# Antibody edits against a halobacterial output domain

An arginine on a loop just ahead of a helix is the landmark of this site, met by both backbone and side chain of the starting antibody. The target is a halobacterial output domain-containing protein from Salinadaptatus halalkaliphilus, and the binder is an Fv with a heavy chain (HC) and a light chain (LC). All structures and changes in binding are computed, and none has been checked by measurement.

Target: MSDPTESQSHTTTRPISERVIRAVASHEGRDPLDLEPPLYDAINPESLDALFKQDTVDGRLTFEWQGYRIDVTADGSVDLTKR

Starting Fv: VH: QVKLVQSGAEVKKPGASVKVSCKASGYTPTYYSIAWVRQAPGQGLEWIGEIYPLAGLTNYAQKFQGRATMTADTSTSTVYMELSSLRSEDTAVYYCARAEIELSALDVWGQGTTVTVSS VL: DIQMTQSPSSLSASVGDRVTITCQASQDISNYLNWYQQKPGKAPKLLIYYASRLHSGVPSRFSGSGSGTDYTFTISSLQPEDIATYYCQQDYDYPDTFGGGTKVEIK

Computed backbone of the complex, before any changes:
Amino acid sequence: MSDPTESQSHTTTRPISERVIRAVASHEGRDPLDLEPPLYDAINPESLDALFKQDTVDGRLTFEWQGYRIDVTADGSVDLTKR
Amino acid sequence: QVKLVQSGAEVKKPGASVKVSCKASGYTPTYYSIAWVRQAPGQGLEWIGEIYPLAGLTNYAQKFQGRATMTADTSTSTVYMELSSLRSEDTAVYYCARAEIELSALDVWGQGTTVTVSS
Amino acid sequence: DIQMTQSPSSLSASVGDRVTITCQASQDISNYLNWYQQKPGKAPKLLIYYASRLHSGVPSRFSGSGSGTDYTFTISSLQPEDIATYYCQQDYDYPDTFGGGTKVEIK
Repeated sequence: MSDPTESQSHTTTRPISERVIRAVASHEGRDPLDLEPPLYDAINPESLDALFKQDTVDGRLTFEWQGYRIDVTADGSVDLTKR
Repeated sequence: QVKLVQSGAEVKKPGASVKVSCKASGYTPTYYSIAWVRQAPGQGLEWIGEIYPLAGLTNYAQKFQGRATMTADTSTSTVYMELSSLRSEDTAVYYCARAEIELSALDVWGQGTTVTVSS
Repeated sequence: DIQMTQSPSSLSASVGDRVTITCQASQDISNYLNWYQQKPGKAPKLLIYYASRLHSGVPSRFSGSGSGTDYTFTISSLQPEDIATYYCQQDYDYPDTFGGGTKVEIK
């Protein structure tokens, strides 16, 4: 059990866009590449990732994709609400 | 028809640094990462880290944290990996490879750059 | 770090044989497992992603299966051009890690 406070490795922090894709795929029980339409149709994934990198201001972003309302916060959490 | 073209072979002494470049050509605009993977002679593949040039994100394996630095020049579609405090154990072929976010697997690889560290 | 245990480390088979290579992950990796082929002096080439998805242009004699911690790569009928070293790789959690490789040779 390692000290969690100063890892600073990005080994546990995948980009927000990837975490959104994987969260929806897991909730649907589906292969990530079978999710249609692709995430890009709902939101620009590079902008999403850039907005929430470590040095950005606190924020919250909400969008819809795959029949979910997706809430992303600055701490990198992703919450899905089925519509 | 995406190609990744890497800089040429390097010979370095222990304690030096090396900086390898990886230029994308034939690339259409899509969101992607560039990973760096090395292979010592006769050995397997070892992931060093990756960079998302457009988002400005980097991720390093703990073994390389503090020695490896990845940067990008988006105006030239080029990424760089610098490895400092070189040792003979760093002798390897260094590959860059691309992943698109939805695929995540490394589907396009550079030709490799041989780095030889010898005293 | 997620350890990938690949076996065997080498094998020798005849043309036409079924070849099976396994990878075991030290934790559940939820099918985030890829397979690469590497010929001597060349960069690796992606064959299989997400455990079982055949990459574009890869012959159908290559396949992948498995889930959780246990994954299998199969060549249904070994061809001479399949002489190579094969690697599994997980991309579930950072850092990405590779199996030790399996060198495939023709008898």

Numbering is sequential along each chain, and residues without HC or LC belong to the target. The landmark, R14, forms a salt bridge with LC D96 and a hydrogen bond with the backbone of LC D91. Each mutant is built on the best design so far, the reference, and compared with it.

## 1. LC P95I

LC P95I is expected to leave the strength of the complex about unchanged. Neither proline nor isoleucine makes steady contact with the target from this CDR-L3 position. Elsewhere, HC E102 and HC L103 settle against L33 and HC A55 leaves A50, to no apparent net effect. The proline stays.

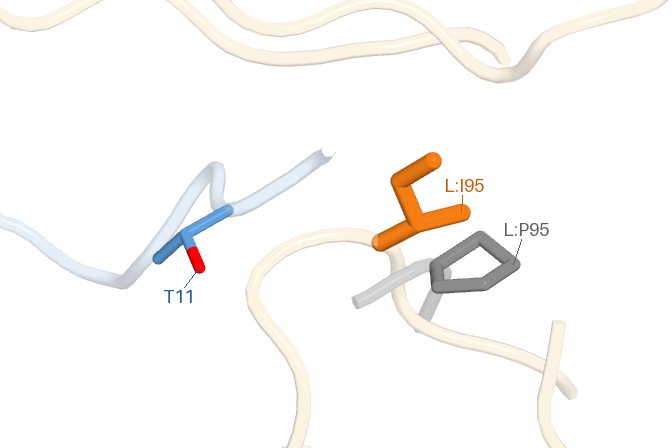
LC P95I near target T11, with the old side chain gray, the new one orange and target residues blue. Here and below, any dashes link polar atoms that lie close in one sampled model; only those that persist from model to model count as bonds in the text.

## 2. HC L54H

The HC L54H mutant is predicted to bind less strongly than the reference. In CDR-H2, both leucine and histidine rest against E46, so the contacts say little about why. A rigid, polar ring may fit that spot less comfortably. The leucine is kept.

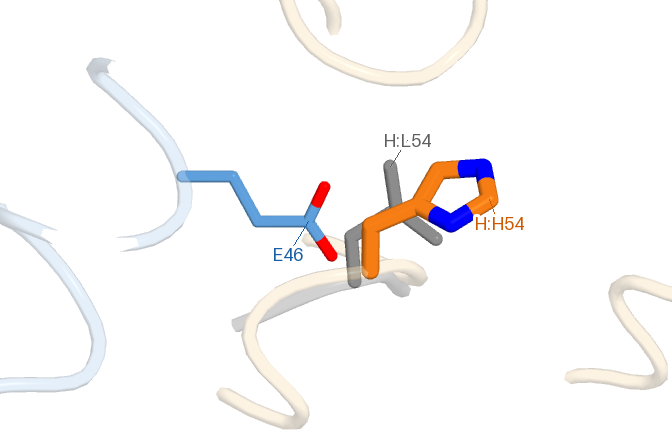
HC L54H beside target E46.

## 3. HC A55E

Predicted affinity for HC A55E falls sharply, and the mutant cannot be placed reliably on the target. The alanine, in CDR-H2, lies against D49 and A50. Glutamate would bring bulk and a negative charge next to an aspartate, a plausible cause, though an uncertain model cannot confirm it. The edit is dropped.

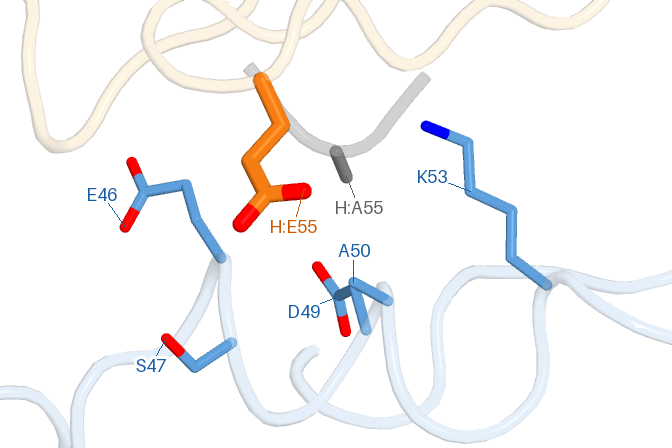
HC A55E with target E46, S47, D49, A50 and K53.

## 4. HC Y31R

With HC Y31R, the modelled binder engages the target less readily. This CDR-H1 tyrosine lies across P45, E46 and D49 and hydrogen-bonds to D49. Arginine looks a natural partner for those acids, yet it forms no salt bridge and loses D49 altogether, while HC I101 slips off I21. Positive charge seems a poor substitute for the ring, which stays.

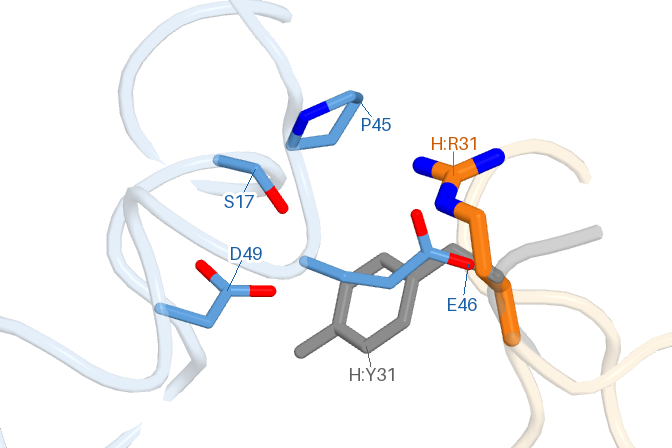
HC Y31R with target S17, P45, E46 and D49.

## 5. LC Y32M

LC Y32M is expected to weaken the complex. The CDR-L1 tyrosine covers both R22 and P32, whereas methionine holds only R22. Aromatic faces stack well on proline rings, and a narrow, flexible chain probably cannot span the same surface. The reference is unchanged.

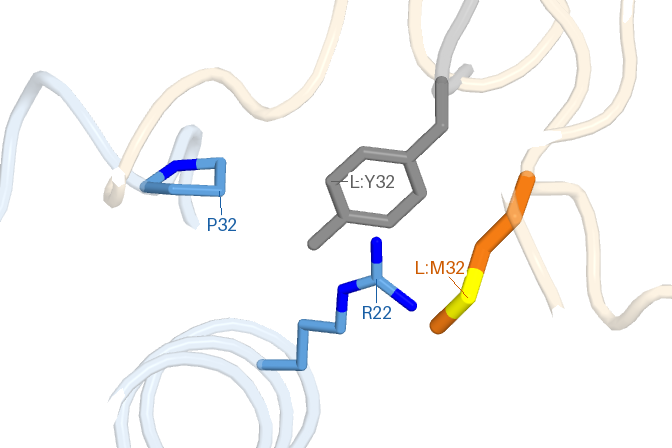
LC Y32M against target R22 and P32.

## 6. HC Y31Q

In the model, the HC Y31Q mutant binds less strongly than the reference. Glutamine preserves the hydrogen bond to D49 and the contact with P45, but gives up the packing against E46 and D49. Taken with the arginine result, this suggests that the tyrosine's broad coverage matters and that the hydrogen bond alone is insufficient. The edit is discarded.

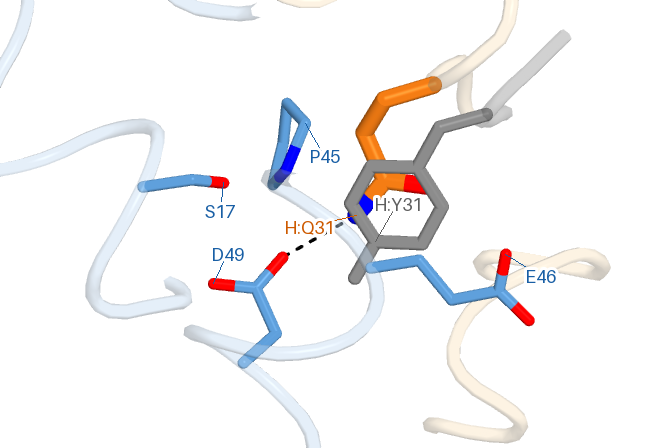
HC Y31Q with target S17, P45, E46 and D49.

## 7. HC Y32S

Predicted affinity for HC Y32S goes up. Neither residue at this CDR-H1 position touches the target steadily, but CDR-H3 gains contacts: HC E102 and HC L103 meet L33, and HC S104 hydrogen-bonds to R22. Removing the ring may give that loop room to settle, although the same contacts appear in earlier mutants that bring no gain. This mutant becomes the reference.

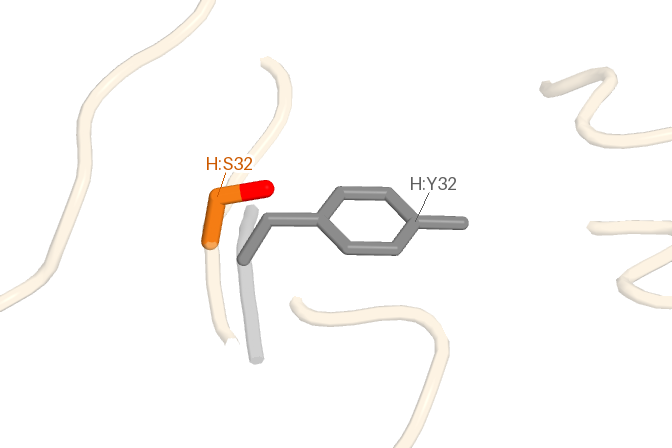
HC Y32S, with no target residue close enough to draw.

## 8. HC E102F

Carrying HC E102F, the binder is predicted to engage the target about as before. The CDR-H3 glutamate rests on L33, while phenylalanine reaches a different hydrophobic patch, made of I21, L39 and P45. HC I101 loses I21 in the process, so the new packing may simply replace the old. The glutamate remains.

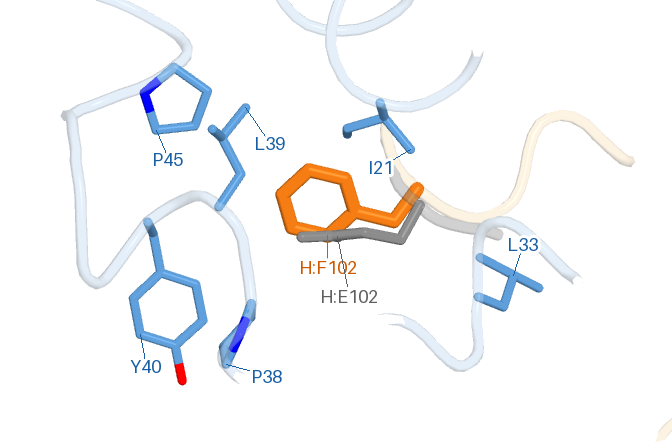
HC E102F among target I21, L33, L39 and P45.

## 9. LC Y49K

LC Y49K is expected to strengthen the complex. At this framework position, lysine lies against L33 just as tyrosine does. Around it, HC L103 adds P32, LC R53 shifts its packing from D31 to L33, and HC S104 trades R22 for R14. A positive charge may suit the nearby acids D31 and D34, though the lysine forms no salt bridge. The edit joins HC Y32S in the reference.

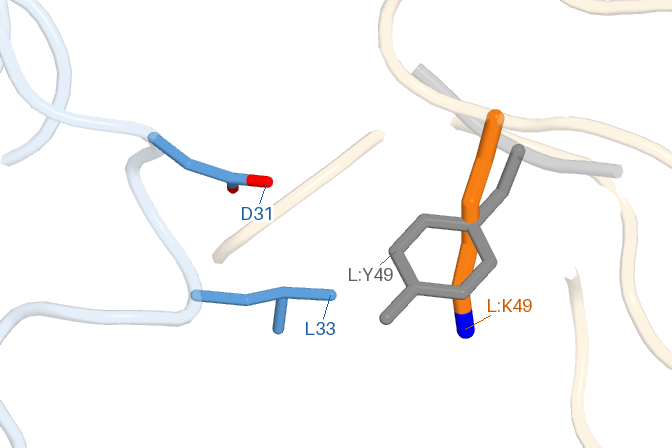
LC Y49K beside target D31 and L33.

## 10. HC S33Y

The HC S33Y mutant is computed to bind about as strongly as the reference. The CDR-H1 serine has no steady partner, and tyrosine only grazes R14 and E18. HC Y52 gains packing on E18, but HC L103 loses P32 and HC S104 loses R14. The extra bulk seems to reshuffle contacts without profit, and the serine stays.

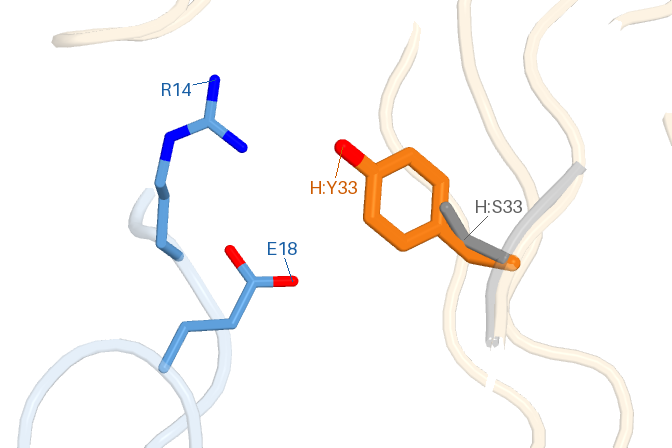
HC S33Y near target R14 and E18.

## 11. HC L103T

Predicted affinity for HC L103T drops steeply, and no trustworthy model of the complex emerges. The CDR-H3 leucine sits on P32 and L33, a good hydrophobic match. Threonine is shorter and partly polar, so it presumably cannot cover them, though where it would lie is uncertain. The leucine is retained.

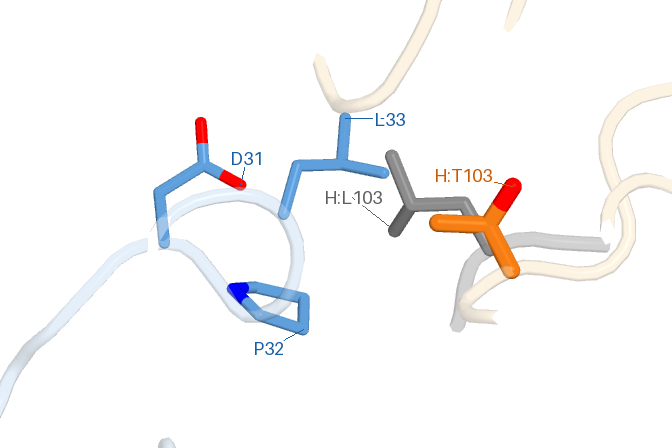
HC L103T with target D31, P32 and L33.

## 12. HC P29K

With HC P29K, the binder is predicted to engage the target more readily. Neither residue at this CDR-H1 position makes steady contact, and the rest of the interface looks the same, so contacts do not explain the gain. A freer loop backbone or long-range attraction to the acidic target might contribute. The edit is carried forward alongside HC Y32S and LC Y49K.

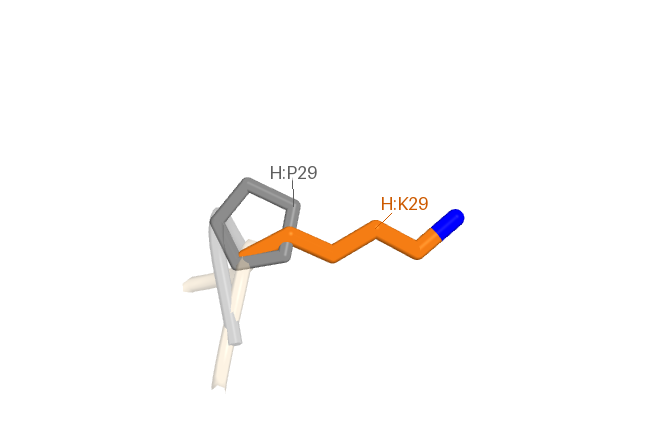
HC P29K, with no target residue near enough to show.

## 13. HC Y52E

HC Y52E is expected to weaken the complex greatly. The CDR-H2 tyrosine rests on P15 and hydrogen-bonds to E18. Glutamate does neither and ends up against the like-charged D49. HC Y31 also loses its hold on D49, and HC E50 loses a salt bridge to R14. Repulsion and lost packing probably act together, and the edit is rejected.

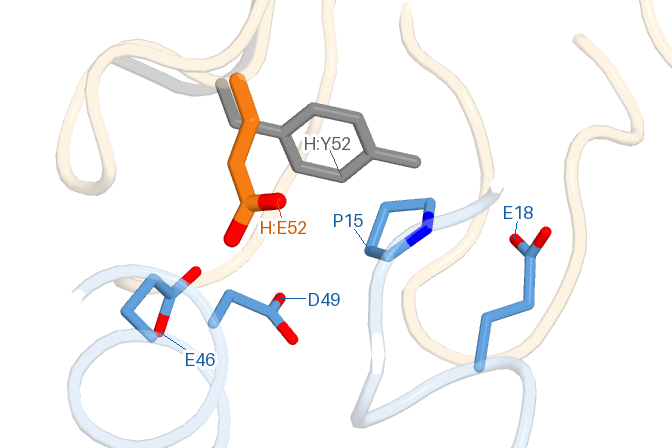
HC Y52E with target P15, E18, E46 and D49.

## 14. HC L54T

The HC L54T mutant is predicted to bind about as strongly as the reference. Threonine keeps the packing against E46 and adds a hydrogen bond to it, perhaps offsetting its smaller hydrophobic surface. Since histidine fares worse here, shape may matter more than polarity. The leucine stays.

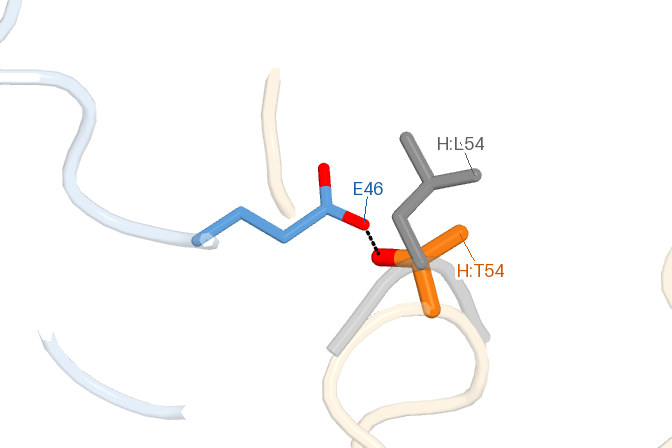
HC L54T beside target E46.

## 15. HC Y52F

Predicted affinity for HC Y52F stays about the same. Phenylalanine keeps the contact with P15 but has no hydroxyl to offer E18. Set beside the glutamate mutant, this suggests that an uncharged ring is the useful feature and the hydrogen bond is dispensable. The reference keeps its tyrosine.

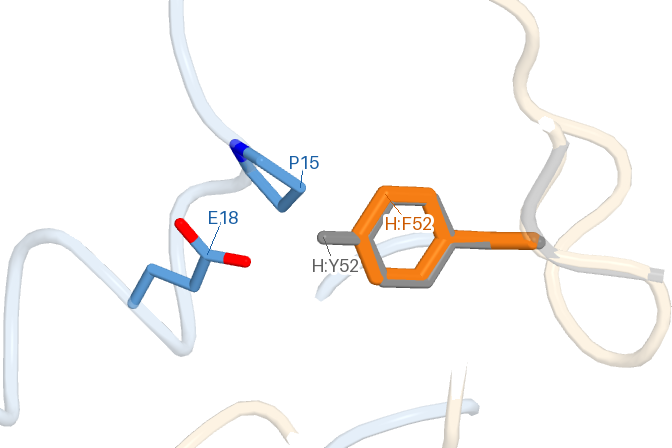
HC Y52F with target P15 and E18, the old binder laid onto the new pose.

## What the target wants

The best design combines HC P29K/Y32S with LC Y49K. It is predicted to bind far more strongly than the starting Fv, and its interface is modelled with confidence.

Final Fv: VH: QVKLVQSGAEVKKPGASVKVSCKASGYTKTYSSIAWVRQAPGQGLEWIGEIYPLAGLTNYAQKFQGRATMTADTSTSTVYMELSSLRSEDTAVYYCARAEIELSALDVWGQGTTVTVSS VL: DIQMTQSPSSLSASVGDRVTITCQASQDISNYLNWYQQKPGKAPKLLIKYASRLHSGVPSRFSGSGSGTDYTFTISSLQPEDIATYYCQQDYDYPDTFGGGTKVEIK

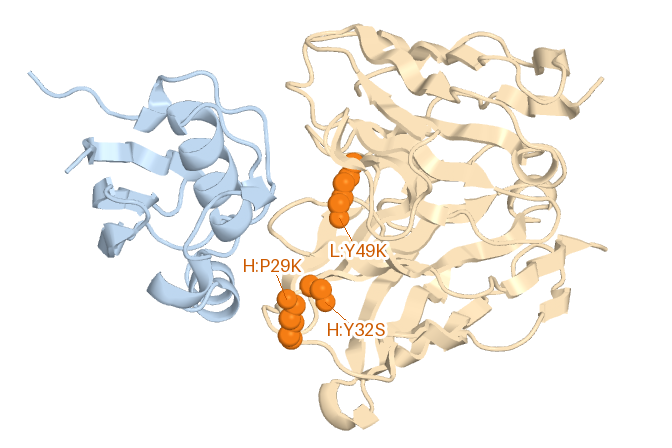
The final complex, with the target pale blue, the binder pale orange and side chains that differ from the start as orange spheres.

The predictions favor rings over the target's prolines: tyrosine at HC 31 across P45, E46 and D49, tyrosine at LC 32 across R22 and P32, and tyrosine or phenylalanine at HC 52 on P15. They also favor leucine at HC 103 against P32 and L33, and a small alanine at HC 55. HC 54 accepts leucine or threonine, and HC 102 glutamate or phenylalanine.

Salt bridges from LC D96 and HC E50 to R14, and from LC R53 to D31 and D34, complete the modelled interface, although those positions are never edited. The predicted gains come from its margins, with serine at HC 32 and lysine at HC 29 and LC 49, none of them a steady contact in the final model.

The models argue against acids near D49, histidine at HC 54, a short polar residue at HC 103, and flexible chains in place of the contacting rings, even when they offer an opposite charge or preserve a hydrogen bond.